The target is an Abi family protein from Lactiplantibacillus.

Target sequence: MEKQVDILFSRGLDITNSTEVRQKIENIGYFKLKGYCFPFYDQKDHFSSGITFDQVYESYVMDQKLHLCLLGLIVRVEAQVKSRLGSFLALKYGPLCYLDEDFFRASEYQSSFLNKMTDDEAKAENRHELYASHYRGTYENTFPIWVAFEMCSLGTLSKFFSDMKTADQKAFSRNIYGGVTNKRLENWLHYLTLVRNCCAHNSRTFKRSFATYPKFSSEDLEFCPNLATKSVFSALYILSKLCFSQNYYQSCIDELKADEQAYSHVSLHDWGFPDNWYDILK

Starting minibinder sequence: SKDEEVEKTLLKLLKNDLDAAEKFMIESGFSPATIALIMQIARKGGKNKFPTLTFVIRQWLKAKQ

Computed backbone of the complex, before any changes:
């Protein structure tokens, strides 16, 4: 621990209280903290002039706050999409729509979904999920679509939506999300999957560029160019359009505003936020 | 195992003789609702007919344990 503080200092990090820094490194873990050092380097293993430990530390703390905020919102949107899509498909095609390969755009998408369901069911039973045990013992074990979705990850749900016929994607998007196009909804579910997985693995979103571009209308992009970034801000904007619990969403961004004020050594610009982010998201 | 033999036999019958498959399911204790579902999938056909039948049959076999 003392050696690790000395290493950071020798790399050019401004350290004023080595005892406090050592305790923080002990609580975070040196390997994890190194991940937050890398964006502050101007050359291999050397900090840019004037970088303080407080900047590195607060980039980690703010990232933890954002992980929790994003996960809380994404869990709610996931549940909402599962519930609304399950009801929509059950009403239109019946509860066992996924057993008909003609429901999907291609036959291999149905077989892929059935295989994924088998894997997810095994995981649910290993975790002793009540709904998995109940249906296995009580209801002939042919899961209706809304139960199938309860076992799905967000990634599986995103892929299922992408594998639906285009007409059904469009009908769902227009009826449930008020004019969000099917192409944007498809892209947004995939983007949120990437963000969710990063947050759940406690991976760095500070100065991170995600693997795909979020899609927005040209009007939205003219109003807020930051929406075109592959960042956390784009995810929060998507969540503002998809999360039906407006009071919960508002409480999340209010807490983030307070966190921005409390952690003055970092800027939300490093997560893609414009100066007026609060007025945009509220 | 008995479950593997039931699956293999039923899939073979579903391929070759739907009336025999239905009789086998009745004799094996499949519920009327499960038999109706399996026969519907078998009669509709398609590229994934047998993967889909295998999925449903395995769900039933797991349920009776």
């Amino acid at each position: 621990m003392e050696k690790q503080v000395d290493i950071l200092f020798s790399r050019g990090l401004d350290i004023t209280n080595s005892t406090e820094v050592r305790q923080k490194i002990e609580n975070i873990g040196y390997f994890k903290l190194k991940g937050y050092c890398f964006p502050f380097y101007d050359q291999k293993d050397h900090f840019s002039s004037g970088i303080t430990f407080d900047q590195v530390y607060e980039s980690y703390v703010m990232d933890q706050k954002l992980h929790l905020c994003l996960l809380g919102l994404i869990v709610r949107v996931e549940a909402q999409v599962k519930s609304r899509l399950g009801s929509f498909l059950a009403l239109k095609y019946g509860p066992l729509c996924y057993l008909d390969e003609d429901f999907f755009r291609a036959s291999e998408y149905q077989s892929s979904f059935l295989n994924k369901m088998t894997d997810d069911e095994a995981k649910a039973e290993n975790r002793h999920e009540l709904y998995a045990s109940h249906y296995r013992g009580t209801y002939e074990n042919t899961f209706p679509i809304w139960v199938a979705f309860e076992m799905c990850s967000l990634g599986t749900l995103s892929k299922f939506f992408s594998d639906m016929k285009t007409a059904d994607q469009k009908a769902f998007s227009r009826n449930i999300y008020g004019g969000v196009t099917n192409k944007r909804l498809e892209n947004w579910l995939h983007y949120l999957t990437l963000v969710r997985n990063c947050c759940a693995h406690n991976s760095r979103t500070f100065k991170r560029s995600f693997a795909t571009y979020p899609k927005f209308s040209s009007e939205d992009l003219e109003f807020c160019p930051n929406l075109a970034t592959k960042s956390v801000f784009s995810a929060l904007y998507i969540l503002s359009k998809l999360c039906f619990s407006q009071n919960y969403y508002q409480s999340c961004i209010d807490e983030l505003k307070a966190d921005e004020q409390a952690y003055s050594h970092v800027s939300l610009h490093d997560w893609g936020f414009p100066d007026n982010w609060y007025d945009i998201l509220k | 195992s008995k479950d593997e033999e039931v699956e293999k036999t039923l899939l073979k019958l579903l391929k070759n003789d739907l009336d025999a498959a239905e009789k086998f399911m009745i004799e094996s204790g499949f519920s009327p609702a499960t038999i109706a579902l399996i026969m519907q999938i078998a009669r509709k056909g398609g590229k994934n007919k047998f993967p889909t039948l295998t999925f449903v049959i395995r769900q039933w076999l797991k349920a009776k344990q």

All structures and binding changes described here are computed predictions, not measurements.

## Mutant 1: L37->V/K47->M

Relative to the starting sequence, L37->V/K47->M greatly weakens the predicted association with the target. In the parent, binder L37 on helix 3 rests against target L96 and L99, while binder K47, in a loop, touches target S107 and makes a backbone hydrogen bond to E101. The mutant cannot be placed reliably on the target, and the loss cannot be assigned to either mutation alone. Neither is kept.

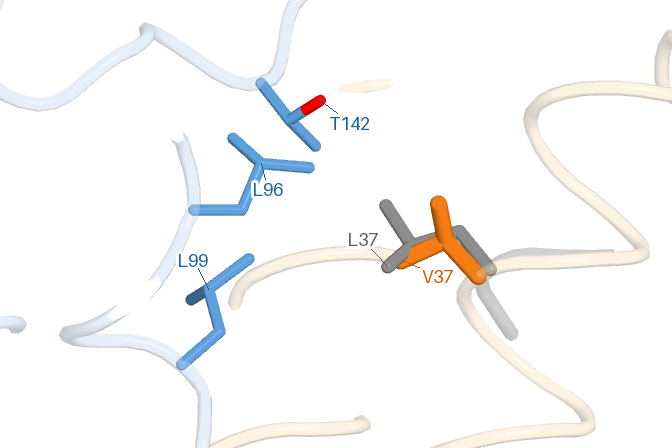
Binder L37->V beside target L96, L99 and T142, with the old side chain in gray, the new one in orange and target residues in blue. In every panel, a dashed line is a polar contact in that particular model; the text follows the consensus of the predictions, so the two can differ.

## Mutant 2: S31->K

S31->K, when placed in the parent sequence, shifts predicted binding favorably. The binder's loop serine only grazes target E140, and the lysine has no persistent partner, although binder W60 gains a contact with target N141. A positive charge near the acidic E140 may help, but no direct contact establishes this. K31 is carried forward.

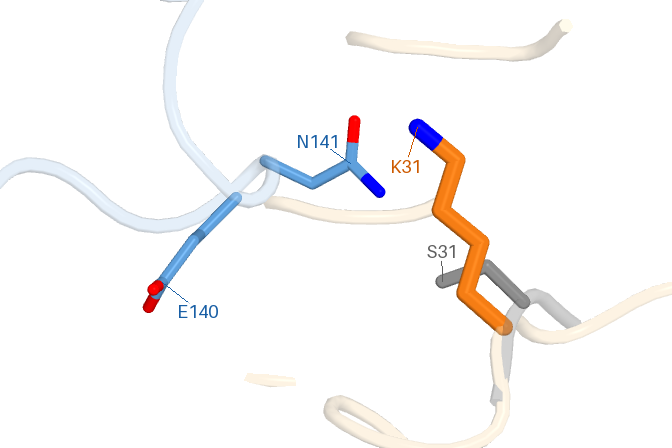
Binder S31->K with target E140 and N141.

## Mutant 3: K31->L/K47->L

Against the target, the K31->L/K47->L mutant is predicted to perform far worse than the parent sequence. Two charged loop residues become hydrophobic, and no dependable bound arrangement emerges. Binder K47 contacts target E101 and S107 in the parent and is also replaced in mutant 1, which suggests that it matters, though neither mutant isolates it. Both lysines stay.

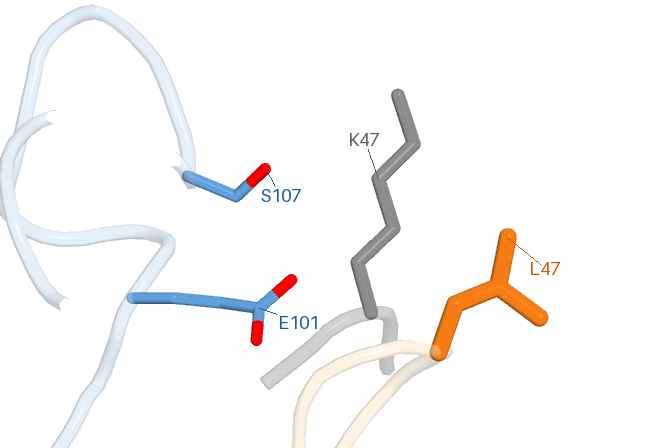
Binder K47->L, overlaid on the parent's pose, with target E101 and S107.

## Mutant 4: P51->I

The prediction is that P51->I strengthens the interface. The proline, on binder helix 4, makes only marginal contact with target L114, whereas isoleucine sits against target S111. The larger nonpolar side chain plausibly reaches this target helix more effectively, and replacing proline also relaxes a backbone constraint. I51 joins the parent sequence.

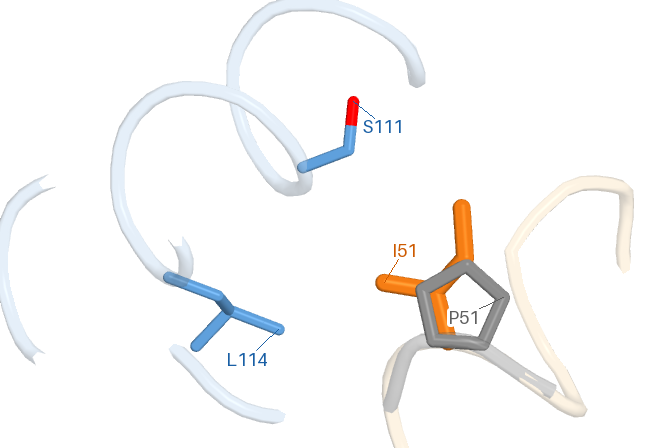
Binder P51->I with target S111 and L114.

## Mutant 5: F30->M

Consider F30->M, which is expected to worsen binding. The binder's loop phenylalanine has no lasting target contact, while methionine reaches target N141 and the binder shifts position. Binder K31 gains contact with target E140, and binder I41 with target L99 and D100. In exchange, binder L37 leaves target L99, binder A63 leaves target N141, and binder Q59 loses a hydrogen bond to target R136. The new contacts apparently do not compensate, and F30 is retained.

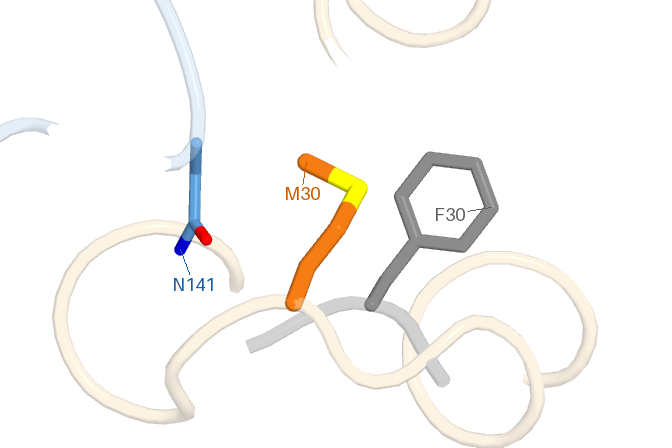
Binder F30->M near target N141, with the parent overlaid on the new pose.

## Mutant 6: F55->V

Swap in F55->V and the design ends up a weaker predicted binder. From helix 4, the phenylalanine covers a hydrophobic patch formed by target Y98, L99, L114 and M117, of which valine reaches only L114. Nearby contacts also rearrange, with binder Q59 trading hydrogen bonds to target E121 and R136 for one to the backbone of target F143. Valine is probably too small to fill the patch, and F55 stays.

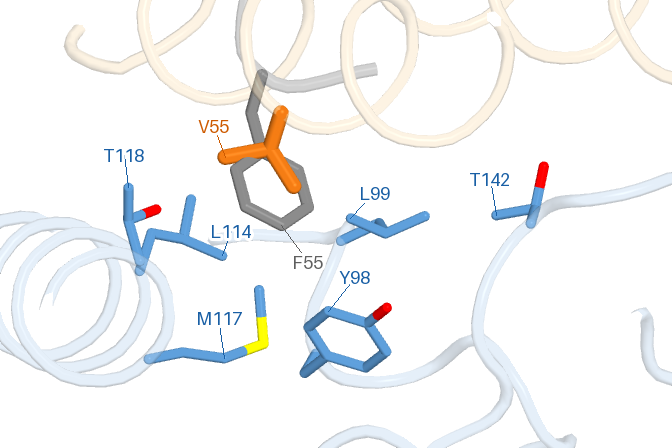
Binder F55->V with target Y98, L99, L114, M117, T118 and T142.

## Mutant 7: A33->E/Q59->R

Relative to the parent sequence, A33->E/Q59->R strengthens the modelled association. On binder helix 4, Q59 hydrogen-bonds to target E121 and R136, whereas R59 forms a salt bridge with E121. On helix 3, A33 touches target E140, but E33 finds no stable partner. Binder K31 also gains a salt bridge with target E140, while binder A63 loses contact with target N141. The new charge pairs are a likely source of the gain, although the two mutations are not tested separately. Both are carried forward.

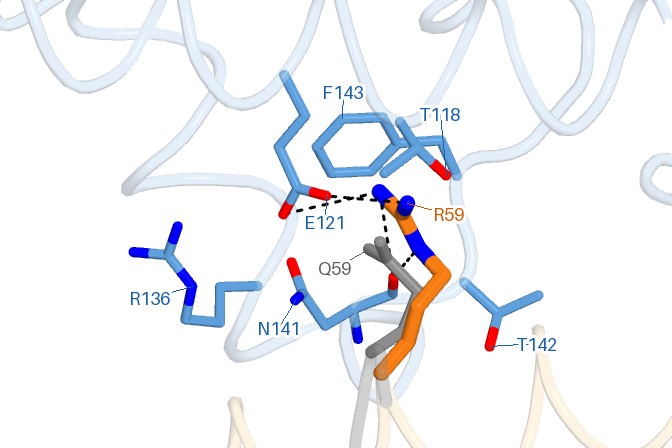
Binder Q59->R with target T118, E121, R136, N141, T142 and F143.

## Mutant 8: A63->S

Placed in the parent sequence, A63->S shifts computed binding favorably. The alanine, on binder helix 4, lies against target E140, and the serine lies against N141 instead. Binder E33 now meets target T138 and Y139, and binder K31 exchanges its salt bridge with target E140 for a backbone hydrogen bond. A small polar side chain may let the binder settle more closely along this largely polar target loop. S63 is kept.

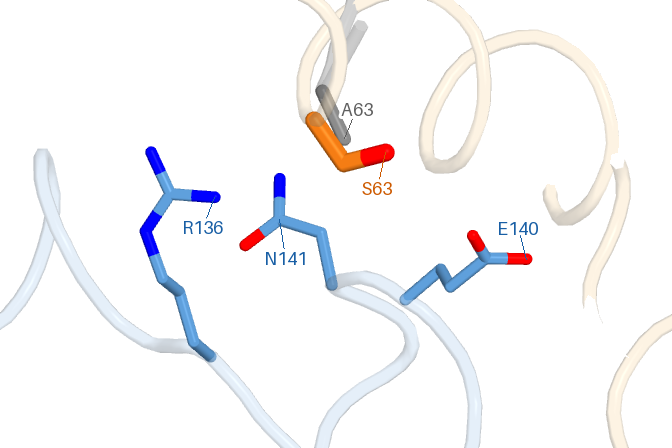
Binder A63->S with target R136, E140 and N141.

## Mutant 9: I51->K

The I51->K mutant is predicted to perform worse against the target than the parent sequence. Both side chains touch target S111, so the local contact does not explain the difference. Farther away, binder K31 and E33 lose their packing against target T138 to E140, while binder F30 gains contact with target E140, and binder I41 with target L99 and D100. Together with mutant 4, this suggests that a sizeable nonpolar residue suits the position. I51 is retained.

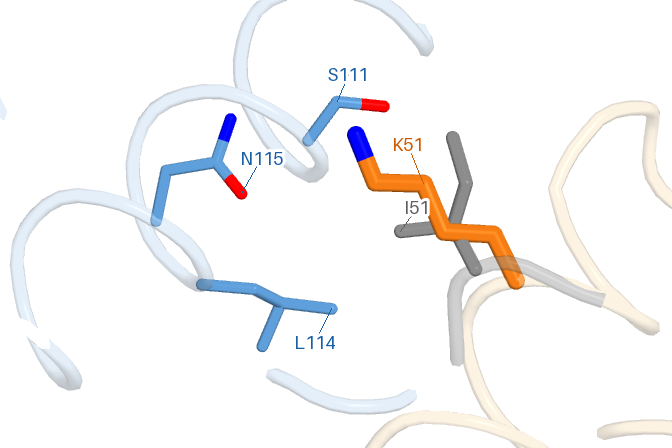
Binder I51->K with target S111, L114 and N115.

## Mutant 10: I38->L/F50->P

As modelled, I38->L/F50->P strengthens the interface. Neither binder position, 38 on helix 3 or 50 on helix 4, holds a steady contact with the target before or after. Binder F55, however, exchanges target M117 for F143, and binder I51 loses contact with target S111. The effect is presumably indirect, perhaps through internal packing or the good fit of proline near the start of a helix, and neither mutation can be credited alone. Both enter the parent sequence.

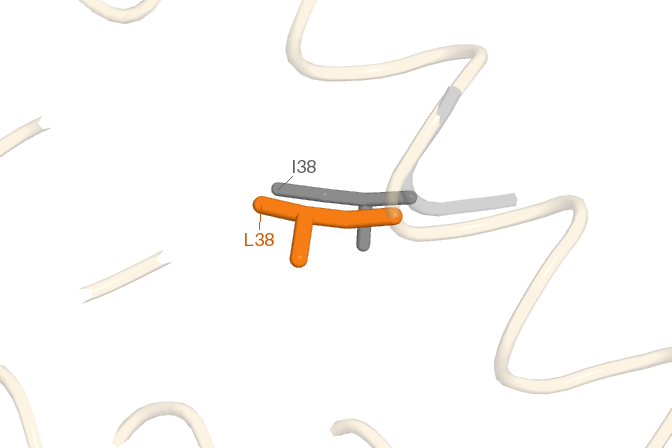
Binder I38->L, with no target residue near enough to be drawn.

## Mutant 11: V6->F

Consider V6->F, which is expected to leave binding about where it was. Position 6 lies on binder helix 1, and neither valine nor phenylalanine engages the target, consistent with a site outside the interface. The mutation is not carried forward.

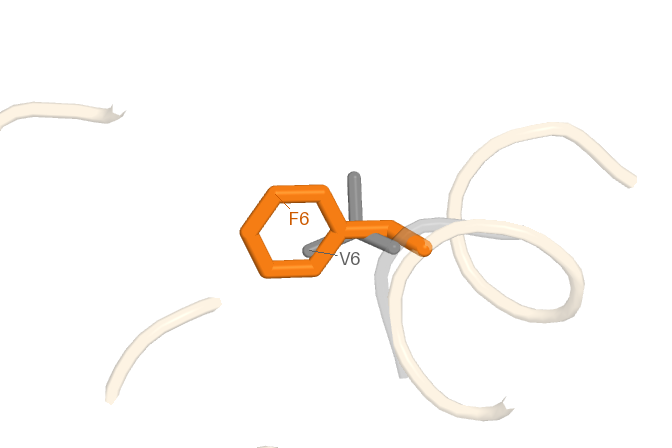
Binder V6->F, with no target residue close enough to show.

## Mutant 12: E33->K

With E33->K swapped in, the design becomes a weaker predicted binder. Lysine lies against target T138 and Y139 just as glutamate does. Elsewhere, binder R59 loses a hydrogen bond to target N141, binder F55 returns from target F143 to M117, and binder W60 gains packing against target E140. The charge reversal, close in sequence to binder K31, may alter how the binder sits along the target loop, but the contacts at position 33 offer no explanation. E33 stays.

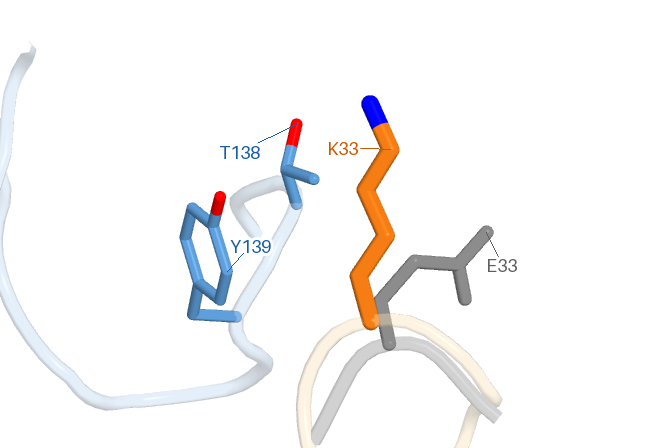
Binder E33->K with target T138 and Y139.

## Mutant 13: F55->E/S63->N

Compared with the parent sequence, F55->E/S63->N sharply weakens the predicted association. In the parent, binder F55 nestles among target Y98, L99, L114 and F143, while binder S63 only brushes target R136, E140 and N141. The mutant has no trustworthy binding mode. Placing a carboxylate in a hydrophobic patch is the likelier cause, in line with mutant 6, although N63 may contribute. Both mutations are discarded.

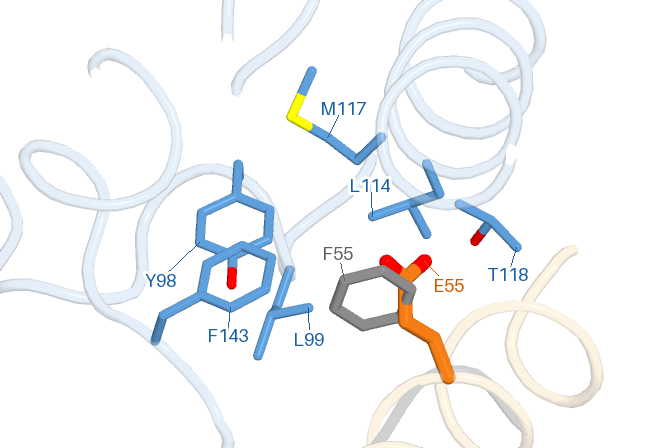
Binder F55->E, overlaid on the parent's pose, with target Y98, L99, L114, M117, T118 and F143.

## Mutant 14: L37->H/K44->R

L37->H/K44->R, introduced into the parent sequence, causes a large unfavorable shift in computed binding. Both positions lie on binder helix 3. L37 contacts target L96, L99 and Y139, and the more polar histidine loses L99. Binder K44 forms salt bridges with target D100 and D102, whereas arginine engages only D100. Binder F55 and R59 also lose contact with target F143, among other rearrangements. Poorer hydrophobic packing and reduced charge pairing could each contribute, and neither mutation is kept.

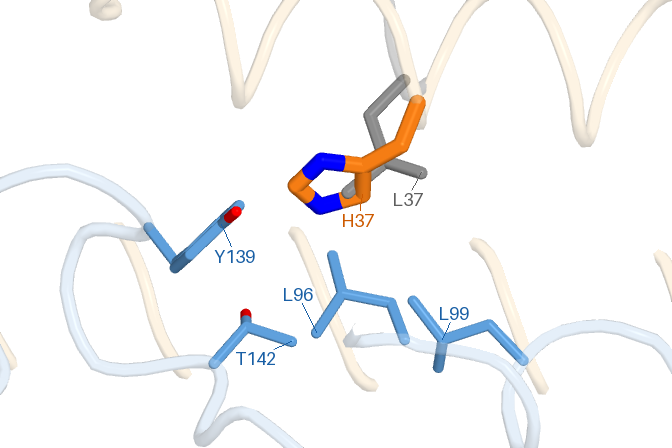
Binder L37->H with target L96, L99, Y139 and T142.

## Mutant 15: S63->W

Against the target, the S63->W mutant is predicted to fare far worse than the parent sequence. Tryptophan presses against target R136 and E140, which the serine only skims. Binder I51 and F55 regain target S111 and M117, respectively, but binder R59 loses its hydrogen bond to target N141 and its contact with T142. The bulky ring probably crowds a loop that accommodates alanine or serine more easily. S63 is retained.

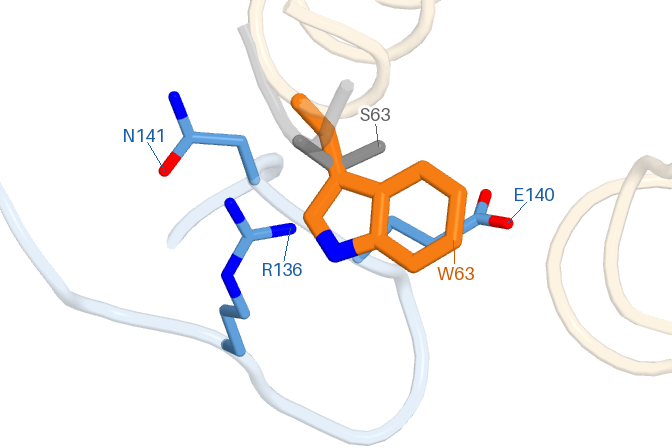
Binder S63->W with target R136, E140 and N141.

## Mutant 16: N48->V

Predictions indicate that N48->V severely weakens the interface. The binder's loop asparagine lies against target E101 and S107, makes a backbone hydrogen bond to E101, and also hydrogen-bonds to target Q110 and the backbone of S107. With valine, no reliable complex is obtained. Its branched, nonpolar side chain cannot form hydrogen bonds and may also distort the loop. N48 stays.

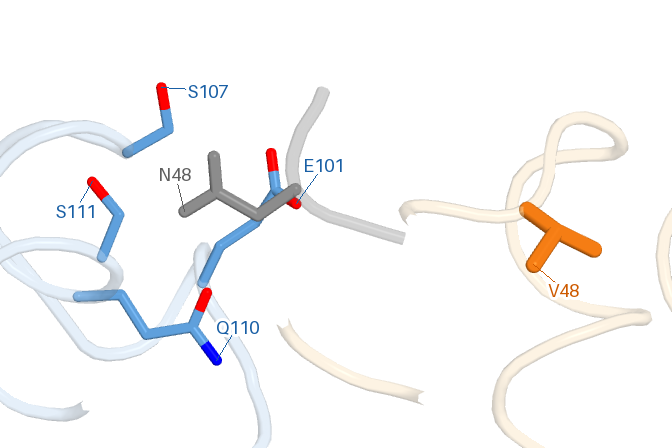
Binder N48->V, overlaid on the parent's pose, with target E101, S107, Q110 and S111.

## Final design and target preferences

The best design carries S31->K/A33->E/I38->L/F50->P/P51->I/Q59->R/A63->S and is predicted to bind far better than the starting sequence, with a confidently modelled interface.

Final sequence: SKDEEVEKTLLKLLKNDLDAAEKFMIESGFKPETIALLMQIARKGGKNKPITLTFVIRRWLKSKQ

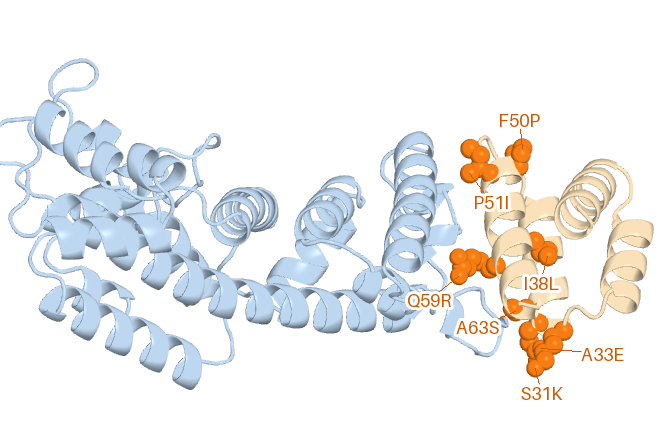
The whole final complex, with the target in pale blue, the binder in pale orange and side chains that differ from the start as orange spheres.

The predictions favor a hydrophobic center built around target L99. A large aromatic residue at binder position 55 covers target Y98, L99, L114 and F143, supported by binder L37, T52 and V56. Beside this center, they favor asparagine at binder position 48, hydrogen-bonded to target E101, S107 and Q110.

Around the edge, the favored design pairs basic binder residues with target acids: K44 with D100 and D102, R59 with E121, and K62 with E125. It also retains binder K47 next to target E101, although none of these four positions is tested alone. Single mutations support binder K31, glutamate over lysine at 33 and a small serine at 63, all along the target loop from R136 to F143, as well as isoleucine at binder position 51.

The predictions argue against shrinking binder F55, replacing N48 with valine, adding a bulky ring at 63, or placing lysine at 33 or 51 or methionine at 30. Paired mutations also counsel caution with a charge at 55 and with changes to L37, K44 or K47. New contacts alone are a poor guide, since several mutants gain them while disturbing existing ones and are predicted to bind less well.